Engineer: The target is bacterial translation initiation factor IF-3: MRVIGEDGSQLGVLSKAEAIRAAQEAGLDLVEVSSSANPPVAKIVDWGKYNYQREKQLQKNRRNAKSNELKEMRFGLKIGGHDIDVKLSKICKFLDNGSKVKLSIVLRGRELAHKELAFELADKLLDKLGQDIAVDQQPQFAGKQLTMVIRSTKNA

The starting binder is a 68-residue minibinder: GPERAFDLARERARELGDGPTLIVIRPPARLLAEGELDEEELENAAYLVIVVVEDEDYRERTVRFLVN

Folding the sequences together gives this model.
Amino acid sequence: MRVIGEDGSQLGVLSKAEAIRAAQEAGLDLVEVSSSANPPVAKIVDWGKYNYQREKQLQKNRRNAKSNELKEMRFGLKIGGHDIDVKLSKICKFLDNGSKVKLSIVLRGRELAHKELAFELADKLLDKLGQDIAVDQQPQFAGKQLTMVIRSTKNA
Amino acid sequence: GPERAFDLARERARELGDGPTLIVIRPPARLLAEGELDEEELENAAYLVIVVVEDEDYRERTVRFLVN
């Protein structure tokens, strides 16, 4: 494995035993950071310090990835106008953060005989969302739900 | 030994997931304090192994174990 010392110096290609001995002599840990490399890459570091910085970077990456996550918003067929506006506000917030949104209109009981009303609600929701929306998945039924997927076309 | 420690770490990593993997090896503190480990002593030492695997959401799965 290629071994990198705490100060960034390259110790060369060492066996696993040699790498562990080098870490032991430094009073530190051996961390294999790239097993896919040939040879694998390892660092001699204090794991506590190394892991602290790595966790901070992971938190930043999660925030960025969350902005691209698919969010879901569910509607009942008989949803009132105020509740529509509340949900649309949340949808706009997700879209502004770069997320895609899956809209699901859930039908219950006798409503399943009136699937055309779900399409009408979907059209109403799209009209209210405005012109800066792309539909990545057109409205379609999956069991008892009419689903569609939308994203923002606005440049941020 | 060293080879067995890495072999078990890779096995445990596959159980945790397919994402980017870190393998941490820490020899016991008593053995580190002596600074005299020959090849046989390294083979027989107990190692603390920490395996960390990331997923696509930048969350982690971690396992810790000893290998002798």

Where do they meet?

Analyst: The binder's first strand pairs with the target strand running from Asp29 to Val33. On one side lies the target helix carrying Lys16, Ile20, Arg21 and Gln24; on the other, the helix carrying Trp47, Arg54 and Leu58. Each effect I describe rests on a modelled interface, so structures and outcomes alike are computed, not measured.

Engineer: Taking the best design so far as the parent sequence, what is expected of Leu22Ala, Ile23Leu and Asp57Glu?

Analyst: Binding is likely impaired. On the binder's first strand, Leu22 touches target Val33, Trp47 and Arg54, while alanine reaches only Trp47, probably leaving that patch underfilled. Binder Leu23 keeps the backbone hydrogen bond to target Glu32, and loop position 57 contributes little either way.

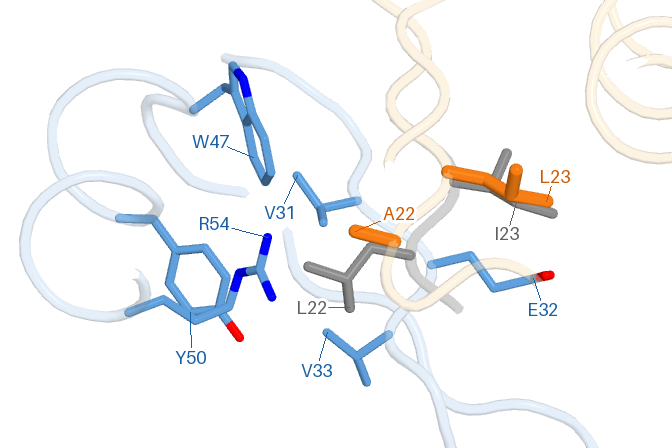
Leu22Ala and Ile23Leu near target Glu32, Val33 and Trp47, with old side chains gray, new ones orange and target residues blue. Dashes in these pictures mark polar contacts in a single prediction; only those that persist from model to model count as bonds in the text.

Engineer: True or false: Phe6Val, Arg10Val and Val24Ile change binding very little.

Analyst: False; predicted binding deteriorates sharply. In the binder's first helix, Phe6 covers target Met1, Lys16, Leu30 and Glu32, but valine reaches only Lys16. Binder Arg10's salt bridge to target Glu32 disappears, as does Glu3's to target Lys16. The strand mutation Val24Ile keeps its contacts, so I suspect the helix mutations.

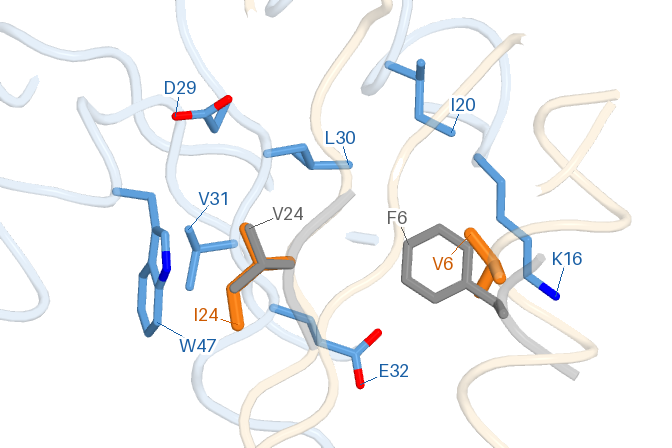
Phe6Val and Val24Ile near target Lys16, Leu30, Val31 and Trp47.

Engineer: Does the mutant with Thr21Pro, Glu34Ser and Glu54Val retain, exceed or fall short of the parent's binding?

Analyst: It is predicted to exceed it, and becomes the parent sequence. The contacts hardly explain why: in the binder's loops, position 21 only grazes the target and 34 has no lasting contact. On the second strand, valine may suit target Leu58 better than charged glutamate does, though both touch it.

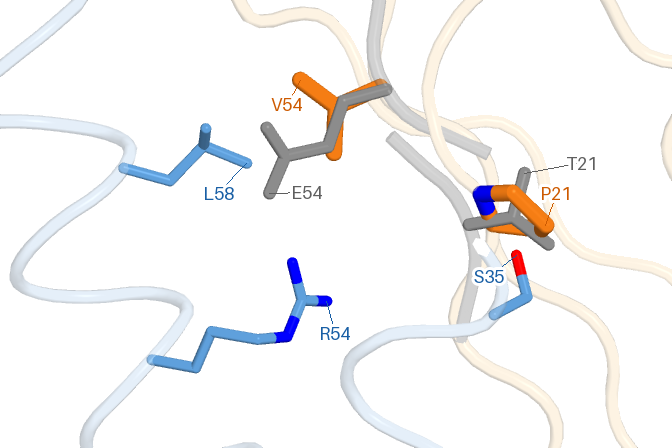
Glu54Val and Thr21Pro with target Ser35, Arg54 and Leu58.

Engineer: Will Leu22Phe, Leu42Thr and Glu60Asp let the binder engage more strongly?

Analyst: No, about as strongly in the prediction, so the parent stays. Binder Phe22 keeps leucine's contacts and adds target Tyr50, while Thr42, in the third helix, loses target Ala17. On the third strand, Asp60 preserves the salt bridge to target Arg54. Gain and loss may cancel.

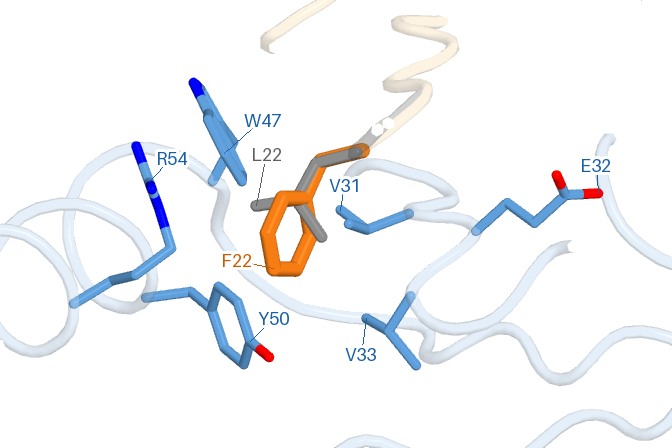
Leu22Phe among target Val33, Trp47, Tyr50 and Arg54.

Engineer: Would Phe6Val, Ile25Leu and Leu37Ile make the binder better?

Analyst: Probably not; it looks worse. Binder Val6 again reaches only target Lys16, giving up Met1 and Glu32. Binder Leu25 keeps its strand pairing and adds packing on target Leu30, while loop residue 37 loses only faint contacts. Losing the broad aromatic ring is a plausible cause.

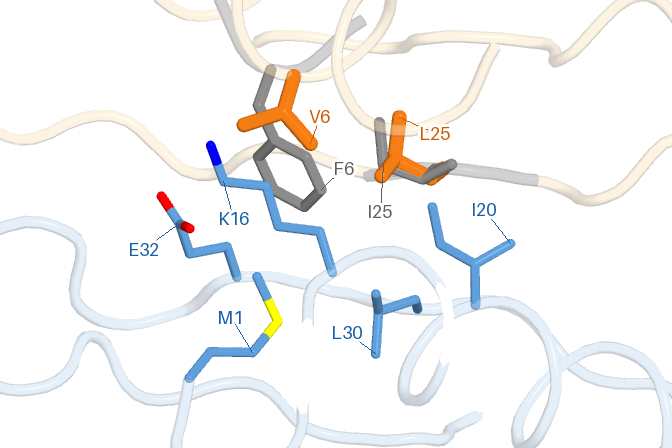
Phe6Val and Ile25Leu near target Met1, Lys16, Ile20 and Leu30.

Engineer: With Leu22Ala, Glu39Arg and Tyr47Glu, would the binder lose grip?

Analyst: Yes, its predicted grip loosens drastically, and no reliable complex emerges. In the parent, binder Leu22 meets target Trp47, and binder Tyr47, on the second strand, meets target Ile20; both lose nonpolar bulk. Arginine at 39, in the third helix, might also repel target Arg21.

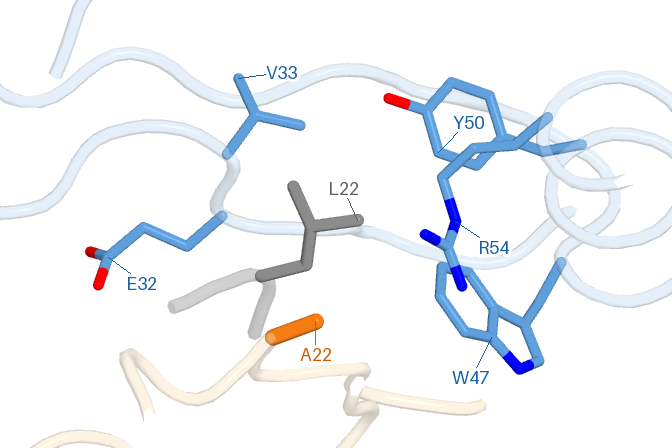
Leu22Ala laid out beside target Val33, Trp47 and Arg54.

Engineer: What is the expected outcome of Pro21Phe, Ile23Gln and Asp57Glu?

Analyst: Binding is likely much impaired, despite new contacts. Binder Phe21 settles against target Ser35, Gln23 adds a hydrogen bond to target Glu32, and position 57 stays marginal. Binder Phe6 loses target Glu32, however, so glutamine may be disturbing that neighbourhood, but the contacts don't account for so large a drop.

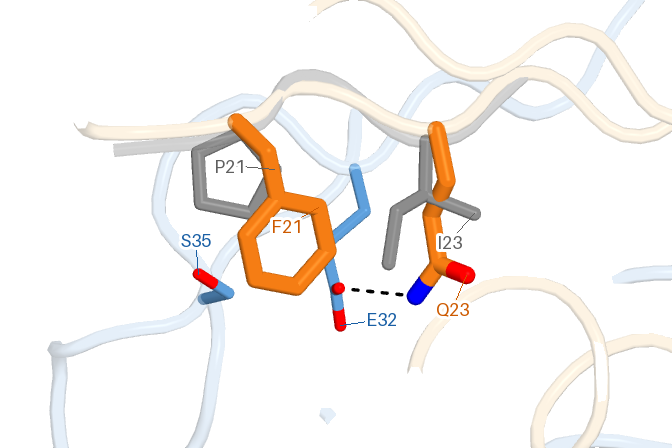
Ile23Gln and Pro21Phe beside target Glu32 and Ser35.

Engineer: True or false: Ile23Val, Pro27Leu and Glu36Arg leave binding much as it is.

Analyst: False; predicted binding improves, and this mutant becomes the parent sequence. Binder Val23 keeps the strand pairing. In the following loop, Leu27 trades target Ala23 for Ile20 while holding Gln24. Binder Glu36 only grazed target Arg21; arginine lies against it despite their like charges and forms a salt bridge with target Glu25. The backbone of binder Gly35 also bonds to target Gln24. Any of the mutations could contribute.

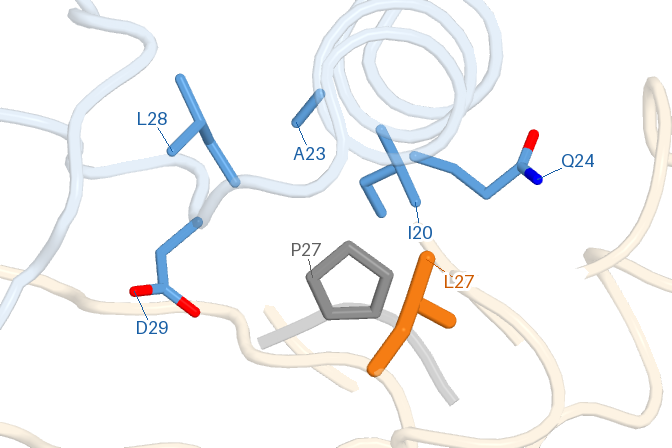
Pro27Leu near target Ile20, Ala23 and Gln24.

Engineer: How does a mutant with Asp7Glu, Leu27Pro and Ala29Asn measure up to that parent?

Analyst: It is expected to fall short. Binder Pro27 still touches target Ile20 and Gln24, but in the second helix, Leu31 and Leu32 lose their hold on target Gln24. Proline, or the neighbouring Asn29, may shift that helix. Position 7, in the first helix, stays out of contact.

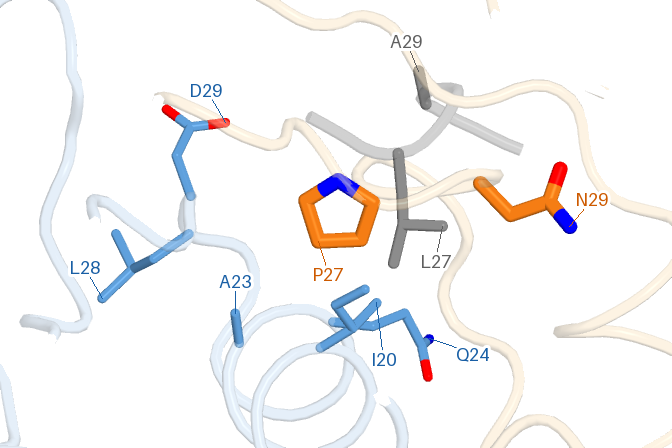
Leu27Pro and Ala29Asn near target Ile20, Ala23 and Gln24.

Engineer: Will Val23Ile with Leu27Pro and Ala29Asn give stronger engagement?

Analyst: No, weaker in the prediction. Binder Ile23 adds packing on target Glu32, but Ser34 loses its backbone hydrogen bond to target Gln24. The pair shared with the previous mutant seems to unsettle contacts around that glutamine, though I can't separate proline from asparagine.

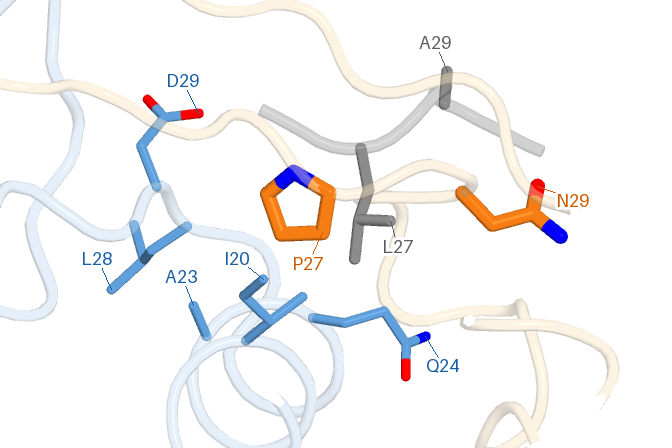
Leu27Pro and Ala29Asn with target Gln24, Leu28 and Asp29.

Engineer: Would Pro21Met, Tyr47Phe and Ile50Pro improve the binder?

Analyst: Probably not; it looks far worse, with no dependable docking. Binder Pro21 and Ile50 only brush the parent's target, and phenylalanine keeps the ring that meets target Ile20. Proline at 50 removes a backbone hydrogen-bond donor within the second strand, so I suspect damage to the fold.

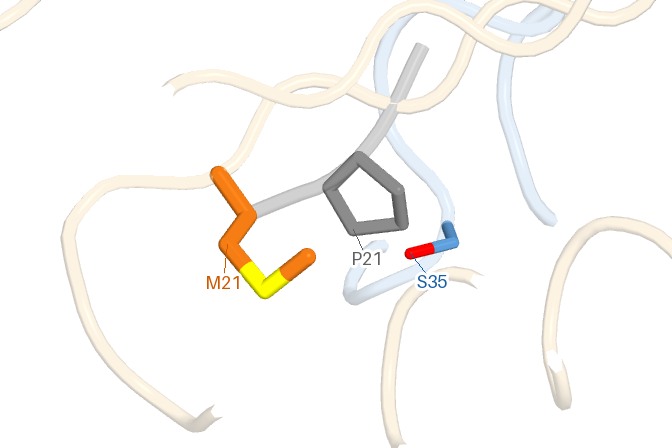
Pro21Met near target Ser35, with the mutant laid onto the parent's pose.

Engineer: If the binder carried Leu32Phe, Arg36Glu and Asp38Glu, would its hold slip?

Analyst: Yes, it is predicted to loosen. Binder Phe32 loses leucine's packing on target Gln24 and Gly27. Binder Glu36 loses the salt bridge to target Glu25 and may repel it instead, while loop residue 38 gives up a faint touch. Binder residues 31, 34 and 35 also lose their backbone bonds to target Gln24.

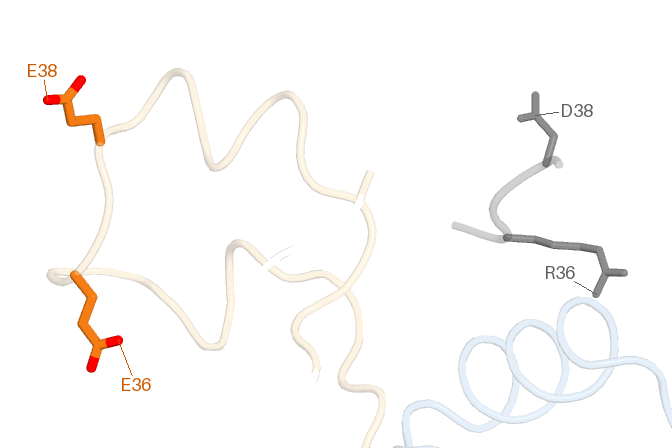
Arg36Glu and Asp38Glu, with the parent laid onto the new pose and no target residue close enough to draw.

Engineer: What do you expect from Phe6Val, Leu37Glu and Tyr47Leu?

Analyst: Binding is likely severely impaired, and no trustworthy arrangement appears. In the parent, binder Phe6, Leu37 and Tyr47 rest on target Lys16, Gln24 and Ile20, all along one helix. Shrinking the aromatics and charging the leucine probably strips too much nonpolar surface at once.

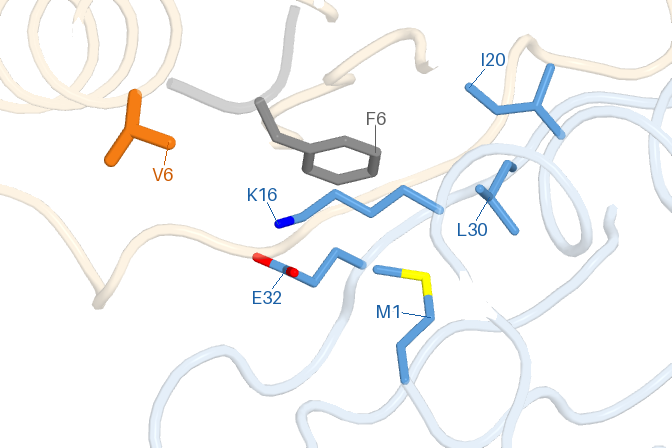
Phe6Val near target Met1, Lys16 and Glu32, with the mutant laid onto the parent's pose.

Engineer: True or false: Leu27Met, Ser34Asn and Leu42Tyr make little difference.

Analyst: False; modelled binding deteriorates. Binder Met27 keeps leucine's contacts, but Asn34 loses the backbone bond to target Gln24, and Tyr42 no longer rests on target Ala17 and Arg21. Tyrosine may be too bulky there. Binder Arg30 gains contacts around target Gly27, apparently without compensating.

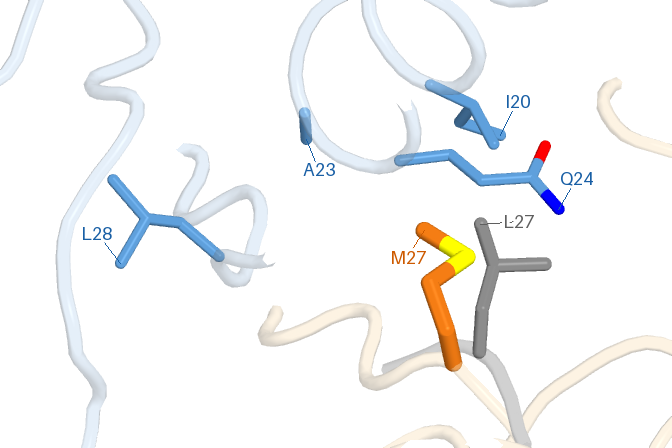
Leu27Met near target Ile20, Ala23 and Gln24.

Engineer: Does Arg36Asn with Leu37Asp and Leu42Val retain, exceed or fall short of the parent's binding?

Analyst: It falls short in the prediction. Binder Asn36 cannot make the salt bridge to target Glu25, and Asp37 loses both packing on target Gln24 and a backbone bond to Arg21. Binder Val42 trades target Arg21 for Ile20. Short polar side chains seem poorly suited to these loop positions.

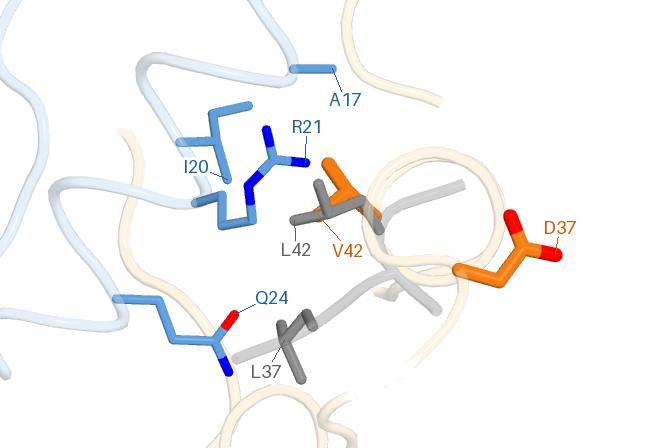
Leu42Val and Leu37Asp near target Ala17, Ile20, Arg21 and Gln24.

Engineer: Will Val23Ile, Ser34Glu and Arg36Glu strengthen the interaction?

Analyst: No, it is expected to weaken. Binder Ile23 again adds packing on target Glu32, but Glu34 and Glu36 lose their predecessors' links to target Gln24, Arg21 and Glu25. Extra negative charge near target Glu25 may push the loop away.

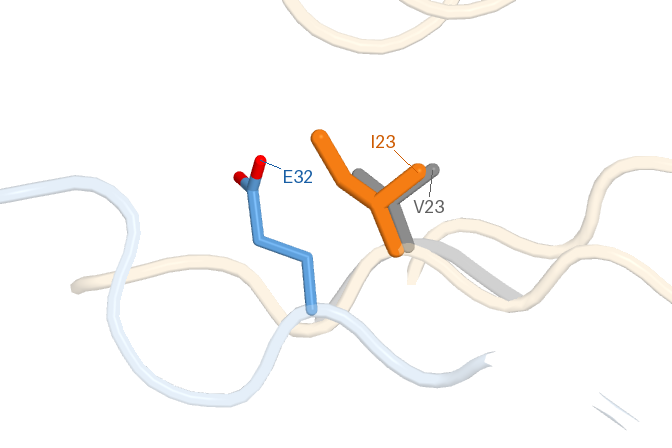
Val23Ile beside target Glu32.

Engineer: Would Pro21Thr, Leu22Tyr and Asp38Tyr make a better binder?

Analyst: Probably not; it looks worse. Binder Tyr22 gains target Tyr50 but loses Trp47, which leucine and phenylalanine both reach. Its hydroxyl may force a different placement. Binder positions 21 and 38 have little contact before or after, although Gly35 loses its bond to target Gln24.

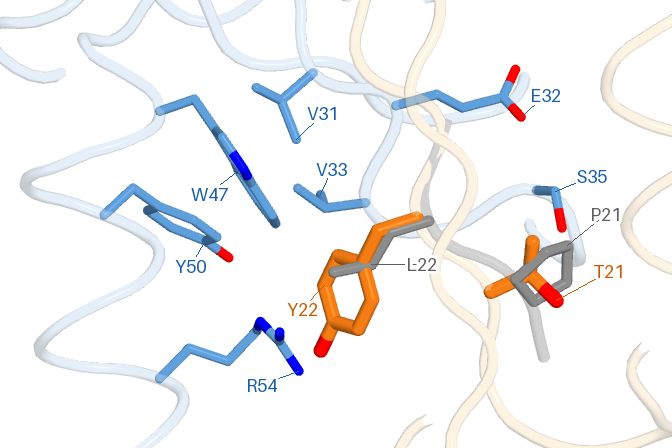
Leu22Tyr and Pro21Thr near target Val33, Trp47, Tyr50 and Arg54.

Engineer: Would a mutant with Glu3Ile, Leu31Val and Glu60Tyr lose grip?

Analyst: Yes, its predicted grip loosens greatly. Binder Ile3 gives up the salt bridge to target Lys16, and Tyr60 the one to target Arg54, though it gains a hydrogen bond to target Asn51 and packing on Glu55 and Leu58. Binder Val31 loses its backbone bond to target Gln24. The new contacts apparently cannot replace these.

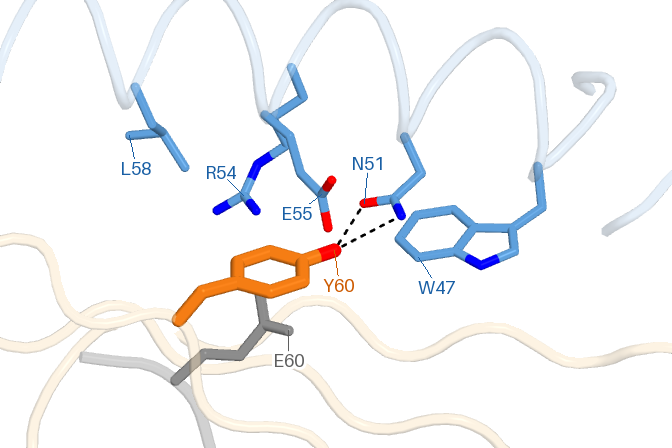
Glu60Tyr near target Asn51, Arg54, Glu55 and Leu58.

Engineer: What is the expected result of Leu31Phe, Gly35Asn and Glu39Leu?

Analyst: Binding is likely impaired. Binder positions 31 and 35 lose their backbone bonds to target Gln24, as does Ser34, and position 39 stops brushing target Arg21. Larger side chains may prevent the helix and loop from wrapping around that glutamine.

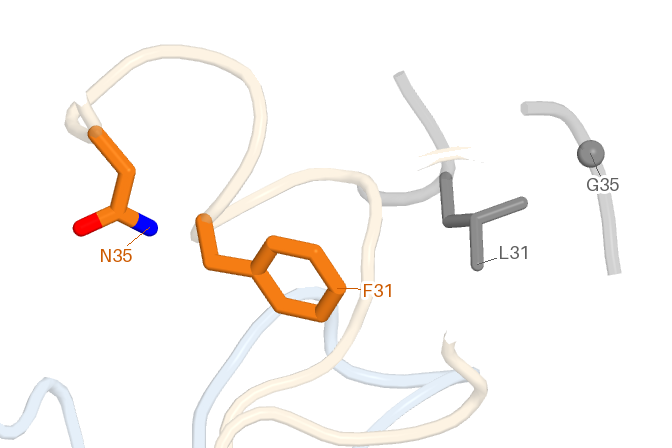
Leu31Phe and Gly35Asn, with the parent laid onto the new pose and no target residue close enough to draw.

Engineer: Which design comes out best overall?

Analyst: The one carrying Thr21Pro, Ile23Val, Pro27Leu, Glu34Ser, Glu36Arg and Glu54Val, predicted with a confident interface to bind far better than the start: GPERAFDLARERARELGDGPPLVVIRLPARLLASGRLDEEELENAAYLVIVVVVDEDYRERTVRFLVN

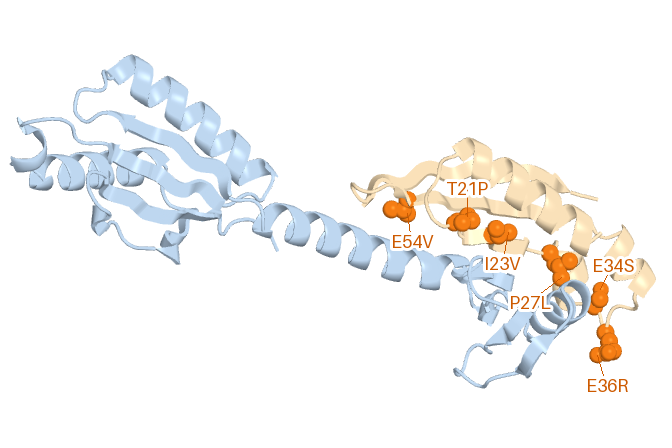
The final complex, target pale blue and binder pale orange, with side chains that differ from the start as orange spheres.

Engineer: What does this target want from a binder?

Analyst: The mutations come in groups, so single-position preferences are inferences. The predictions favor a strand whose backbone pairs with target Leu30 and Glu32, with valine at binder position 23 and leucine or perhaps phenylalanine at 22, against target Val33 and Trp47. They favor aromatics at binder positions 6 and 47, facing target Lys16 and Ile20, and valine at 54 against target Leu58.

Around target Arg21 and Gln24, they favor leucines at binder positions 27, 31, 32, 37 and 42, with small residues at 34 and 35, where the backbone bonds to the glutamine. Charges should complement the target: acids at binder positions 3 and 60 for target Lys16 and Arg54, and arginines at 10, 26 and 36 for target Glu32, Asp29 and Glu25.

They disfavor shrinking binder residues 6 or 22, putting proline inside the second strand, and adding bulk or negative charge where the binder wraps around target Gln24.